The nanobody covers a largely helical surface of ribonuclease S-3 from Pyrus pyrifolia, where exposed leucine and isoleucine side chains lie among polar and charged ones. Every structure and binding outcome here is a computed prediction, and none has been measured.

Target sequence: YDYFQFTQQYQLAVCNSNRTLCKDPPDKLFTVHGLWPSNMVGPDPSKCPIKNIRKREKLLEHQLEIIWPNVFDRTKNNLFWDKEWMKHGSCGYPTIDNENHYFETVIKMYISKKQNVSRILSKAKIEPDGKKRALLDIENAIRNGADNKKPKLKCQKKGTTTELVEITLCSDKSGEHFIDCPHPFEPISPHYCPTNNIKY

Starting nanobody: EVQLVESGGGVVQPGGSLRLSCAASGFTISDYMMSWVRQAPGKGPEWVSSIFSFRDARLYADSVKGRFTISRDNSKNTLYLQMNSLRPEDTALYYCAKEFLSVESNRGYSSQGTLVTVSS

In silico complex, binder last:
Amino acid sequence: YDYFQFTQQYQLAVCNSNRTLCKDPPDKLFTVHGLWPSNMVGPDPSKCPIKNIRKREKLLEHQLEIIWPNVFDRTKNNLFWDKEWMKHGSCGYPTIDNENHYFETVIKMYISKKQNVSRILSKAKIEPDGKKRALLDIENAIRNGADNKKPKLKCQKKGTTTELVEITLCSDKSGEHFIDCPHPFEPISPHYCPTNNIKY
Amino acid sequence: EVQLVESGGGVVQPGGSLRLSCAASGFTISDYMMSWVRQAPGKGPEWVSSIFSFRDARLYADSVKGRFTISRDNSKNTLYLQMNSLRPEDTALYYCAKEFLSVESNRGYSSQGTLVTVSS
């Protein structure tokens, strides 16, 4: 892999999907979707051989319940974490050494390194109040929290409304430095974010 | 310089209550996840509770859920632990920590802590 995607999802928008009913009320908050080893060219790695077996510690699970819930059903948190580790985290060697290290790294990114995009947006006075936003305002706010590096934004249509659903921050293979996200959604994608009128 | 000073410990009977304080200097506690950790005689450190920098989300070890309450006063830069329904097994040295994720990540900074003794 060449870089990392750190993807966070907006719970309210995730629950607005026409295909899935949330069992738990969503918060107006971005929480972790995943940390994904990714390639600049070609398909991203998936389900890699596990080099070092070390299960996540129970202390981390308490923190993951807050920052990385299964938005659809909190009773299925462990299934969600298992899937994200096995599919994505397993491919992050040597930067990600084991399962416990994977989840500890993401907790540090979200909390200690202040990569929580809800916090970044709030510092730019962009609050989750349902108002429509310009794309550039959202992008500039995230850039200010990510060393001026370009994020990847994911939108979705609900009826006639387009809403922000995910924000991805990208980092180099060491996980230490932000980079520009290389693969924005194309205009024909159902996930393309228009220049204006993005509900948040 | 980061400093954490604990207080409020003492000797109490089973079923009693204590309130611990952790005064912080050199950083703003509202910007970080703050934790209480305890160490019983002859045992390793045990995580007790955390409060997050966002939403005031609060976490508790199973052994203290429903009995202990973590809080903070941002105007005083102080973390608190209200301990109710105390049991002999709660006897330990209690200390606060900035961004406690594991015993290893916290071993490089030590405070004196405050001793809690629960005995009849």

Numbering runs sequentially along each chain, without an antibody scheme. Initially, the binder's M33, F52 and F54 share a hydrophobic patch around target I66, I67 and I111, while binder D31 and R55 form salt bridges with target R119 and D27. Each candidate mutates the template, meaning the best design so far.

## Candidate 1

Mutating F to S at position 52, F to T at position 54 and L to Y at position 101 is predicted to be very harmful to binding. The phenylalanines cover target I66, I67 and their neighbours, and binder L101 meets target K108. The mutant cannot be placed reliably. Trading two rings for small polar groups probably leaves hydrophobic surface uncovered, although the tyrosine may contribute. The template stays.

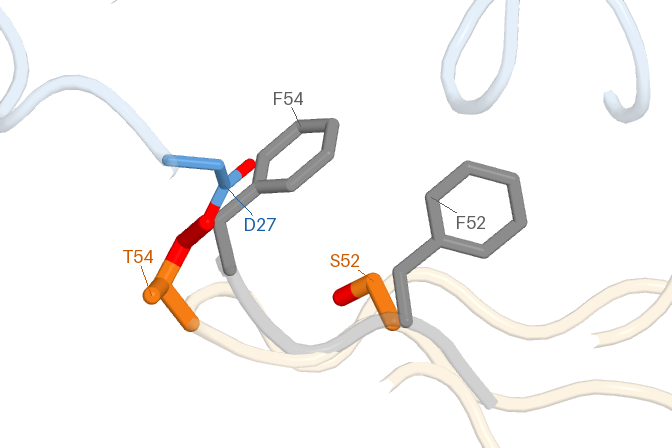
F to T at position 54 and F to S at position 52 with target D27, the old binder overlaid on the new pose (old side chains gray, new orange, target residues blue). The close-ups each come from a single predicted structure, whose polar contacts are dashed; some don't hold up in repeat predictions, and the text doesn't count them.

## Candidate 2

R to F at position 55 with F to E at position 100 yields a binder expected to grip less firmly than the template. Binder R55 pairs with target D27, and binder F100 rests on target L59. The replacements look poorly suited to those partners, but the new placement is too uncertain to tell. Neither is kept.

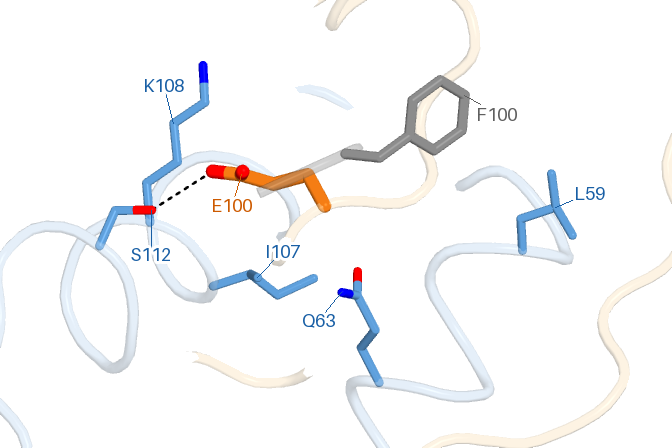
F to E at position 100, with target L59, Q63, I107 and K108.

## Candidate 3

With D to V at position 31 and F to Y at position 100, the binder plausibly binds about as well, by prediction. V31 gives up the salt bridge to target R119 and only grazes target K114. Y100 still meets target L59 and adds a backbone hydrogen bond to target Q63. Loss and gain may cancel, and the template stands.

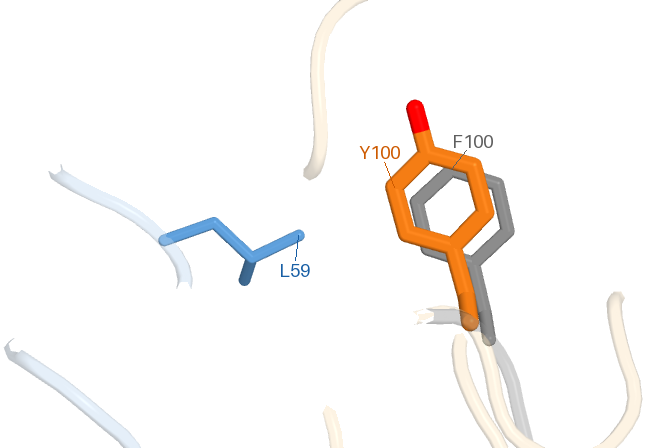
F to Y at position 100, with target L59.

## Candidate 4

After F to H at position 54 and L to Y at position 59, modelled binding moves upward. The binder shifts: residue 54 leaves the hydrophobic patch for target S118, and residue 59 keeps target I66 while releasing H62 and Q63. Binder M33 gains target I66, binder P45 reaches target L59, and binder D31 pairs with target K114. The benefit may come from this overall resettling. Both mutations enter the template.

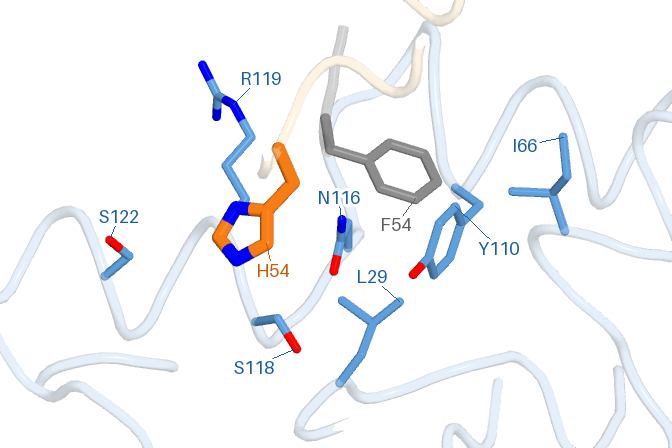
F to H at position 54, with target L29, I66, Y110 and S118.

## Candidate 5

For predicted binding, F to V at position 52 with F to L at position 100 is largely inconsequential. Binder F52, now against target L29 and Y110, becomes a valine that just brushes target I66. Residue 100 moves from target E104, I107 and K108 to L59 and H62, adding a backbone hydrogen bond to target Q63. That may offset the lost ring at 52. The template is unchanged.

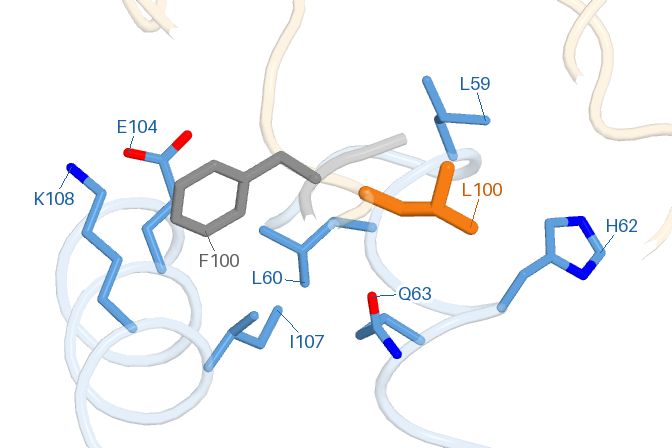
F to L at position 100, with target L59, H62, Q63 and E104.

## Candidate 6

S to G at position 30, M to L at position 33 and Y to L at position 59 yield a binder modelled to grip far less firmly, with no dependable placement. Binder S30 has no steady contact, Y59 touches target I66, and M33 spans target Q63, I66 and I111. Undoing the earlier mutation at 59, branching the side chain at 33 or loosening the loop with glycine could each contribute. All are dropped.

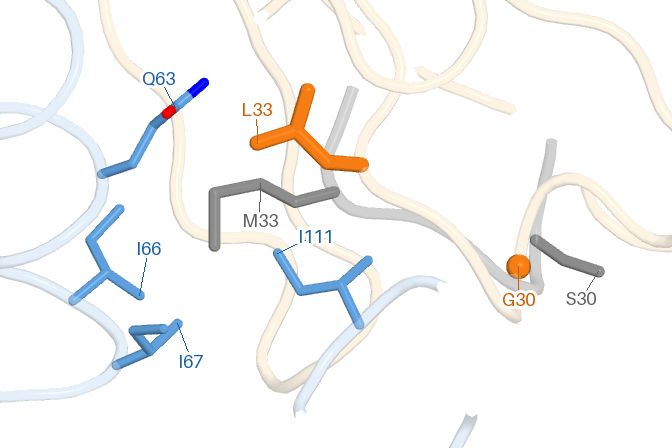
M to L at position 33 and S to G at position 30, with target Q63, I66 and I111.

## Candidate 7

With M to Y at position 33, S to Y at position 102 and E to Q at position 104 in place, the prediction is much worse binding. No convincing complex emerges. Tyrosine may be too bulky for the M33 site or for position 102, where serine only skims the target. Neutral glutamine also cannot preserve binder E104's salt bridge with target R54. The template stays.

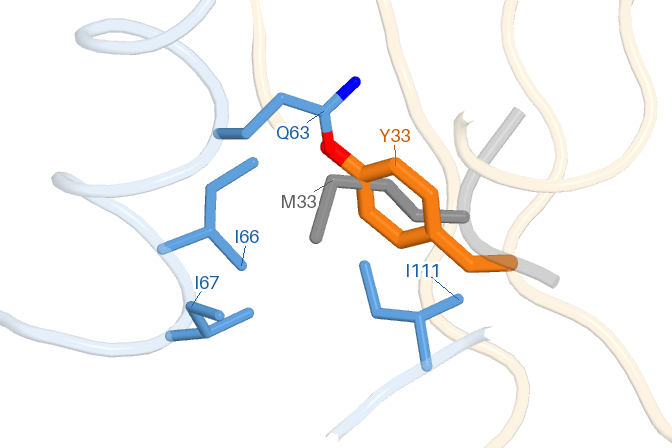
M to Y at position 33, with target Q63, I66, I67 and I111.

## Candidate 8

Following F to S at position 100 and E to P at position 104, computed binding rises. Binder F100 lies against target E104, I107 and K108, whereas S100 hydrogen-bonds to that glutamate, and binder S102 gains a hydrogen bond to target N100. A small hydroxyl plausibly suits this polar spot, although proline could also help by stiffening the loop, despite losing the salt bridge to target R54. Both mutations are carried forward.

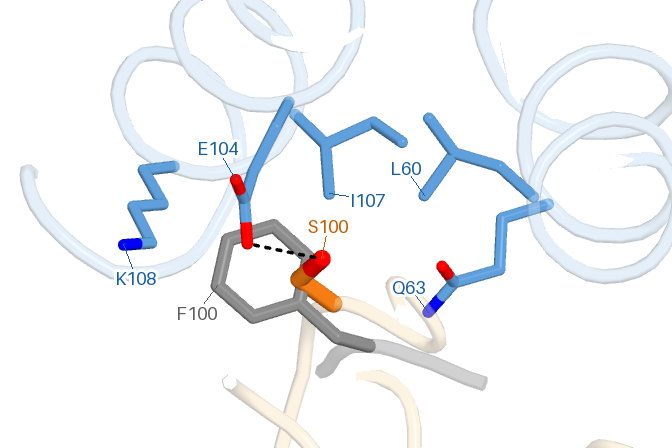
F to S at position 100, with target E104, I107 and K108.

## Candidate 9

H to F at position 54, A to P at position 57 and P to R at position 104 are together predicted to be beneficial. Binder H54 by now touches target L29, and phenylalanine extends that contact to S118, R119 and S122. Binder F52 gains target I111, and binder R55 pairs with target E127. Broader packing may explain the gain, since residue 57 makes no steady contact either way and R104 sits against the like-charged target R54. All three join the template.

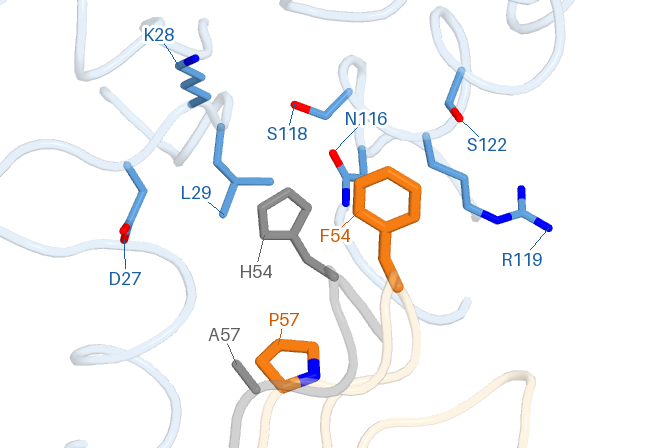
H to F at position 54 and A to P at position 57, with target L29, S118, R119 and S122.

## Candidate 10

L to I at position 101 with S to R at position 105 gives a binder expected to hold the target less firmly. Isoleucine keeps leucine's contacts with target L59 and Q63. Residue 105, however, exchanges a hydrogen bond to target E104 for a place beside the positive target K108, making repulsion a likely cause. Neither mutation is kept.

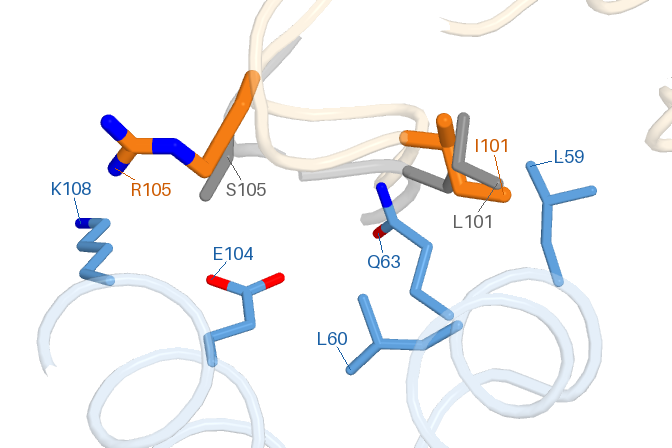
L to I at position 101 and S to R at position 105, with target L59, Q63, E104 and K108.

## Candidate 11

With M to L at position 33, L to I at position 101 and V to M at position 103, the modelled binder plausibly binds worse. Residues 33 and 101 keep their partners, but 103 loses its backbone hydrogen bond to target E57. Binder F52 also loses target I67 and I111, and R55 its salt bridge, suggesting that modest shape changes spread across the interface. The template stands.

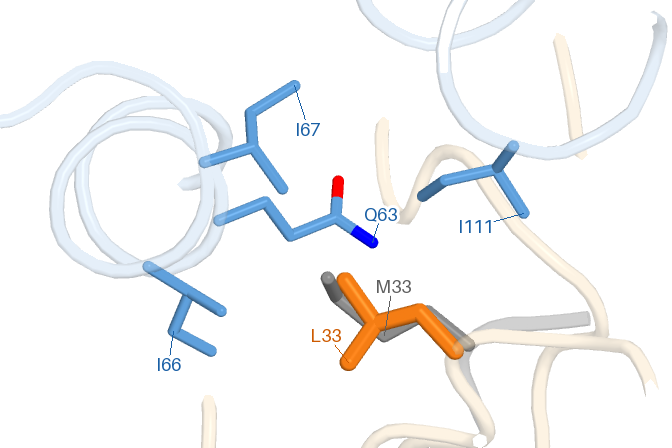
M to L at position 33, with target Q63, I66, I67 and I111.

## Candidate 12

After F to L at position 54, E to L at position 99 and S to Y at position 105, predicted binding falls sharply. The binder shifts, and L54 no longer reaches target L29 or S122. L99 lacks glutamate's hydrogen bonds to target S112, while Y105 leans on target K108 instead of bonding to target E104. Losing packing and polar anchors together probably explains the drop. None is retained.

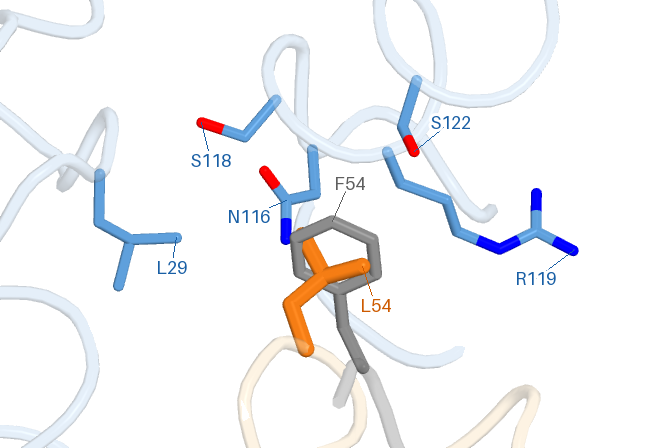
F to L at position 54, with target L29, S118, R119 and S122.

## Candidate 13

F to L at position 52 with F to Q at position 54 is computed to harm binding. Residue 52 trades target I67, Y110 and I111 for I66 alone. Q54 hydrogen-bonds to target R119 but gives up L29, S118 and S122. The new bond apparently cannot replace the surface the rings cover, and the template stays.

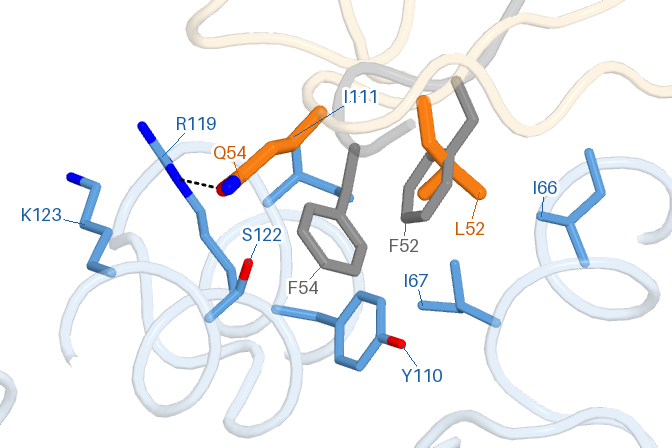
F to Q at position 54 and F to L at position 52, with target I66, I67, Y110 and R119.

## Candidate 14

M to F at position 33, F to V at position 54 and Y to R at position 59 yield a far weaker predicted grip and no trustworthy placement. A rigid ring may crowd the M33 site, valine has less reach toward target L29 and S122, and arginine would bring charge to where tyrosine meets target I66. Their effects cannot be separated, and all are discarded.

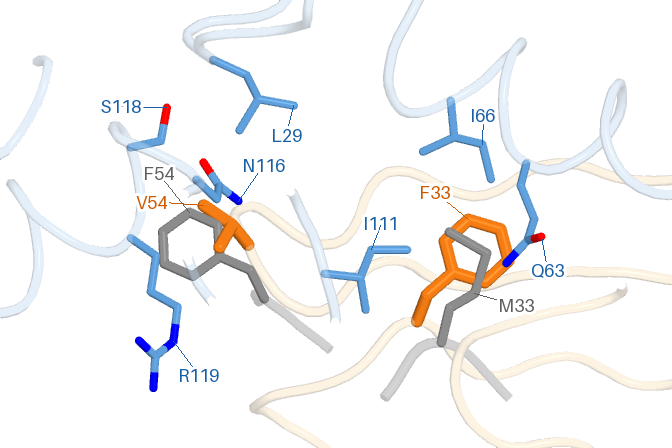
M to F at position 33 and F to V at position 54, with target L29, Q63, I66 and I111.

## Candidate 15

With R to G at position 55, S to F at position 100 and R to L at position 104, the binder is expected to bind much worse. These remove side chains that pair with target E127, hydrogen-bond to target E104 and touch target R54, respectively. The new contacts are too uncertain to read. Earlier templates accommodate F100, so the combination may be responsible. The template is unchanged.

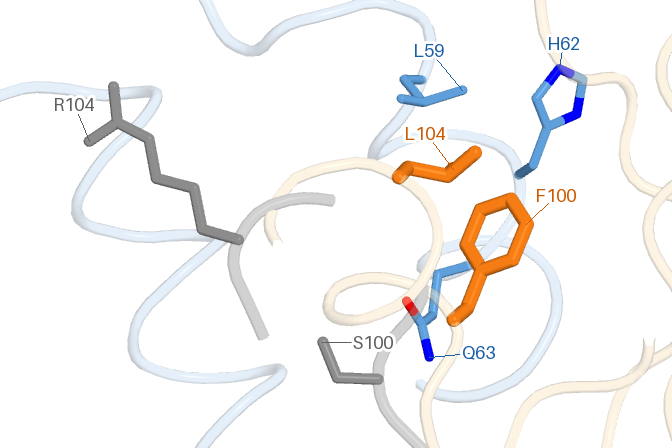
S to F at position 100 and R to L at position 104 with target L59, H62 and Q63, the old binder overlaid on the new pose.

## What this target favors

Candidate 9 is the best design, predicted to bind far better than the start. It differs by P57, Y59, S100 and R104, with F54 restored.

Final sequence: EVQLVESGGGVVQPGGSLRLSCAASGFTISDYMMSWVRQAPGKGPEWVSSIFSFRDPRYYADSVKGRFTISRDNSKNTLYLQMNSLRPEDTALYYCAKESLSVRSNRGYSSQGTLVTVSS

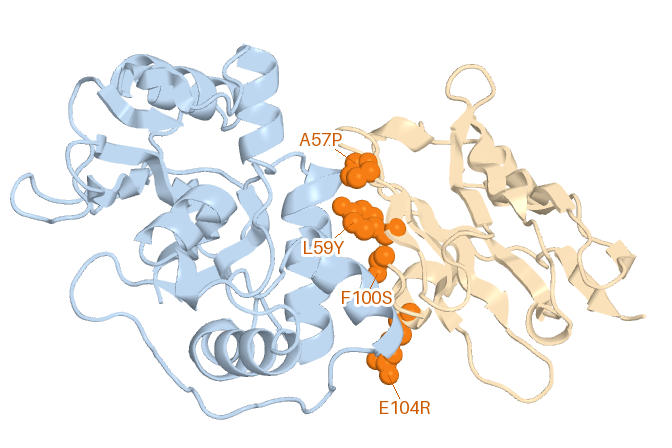
The final complex, target pale blue and binder pale orange, with side chains that differ from the start as orange spheres.

The predictions favor a hydrophobic centre: flexible methionine at binder position 33 and aromatic rings at 52 and 59 over target I66, I67, Y110 and I111, with phenylalanine at 54 spanning target L29 and S122. Around it they favor polar partners: binder R55 for target E127, E99 for target S112, and serines at 100, 102 and 105 for target E104, N100 and E57.

They disfavor combinations that replace binder M33, remove both rings at 52 and 54, strip those polar anchors or put positive charge beside target K108. Because every candidate changes several residues, each single-position preference remains an inference.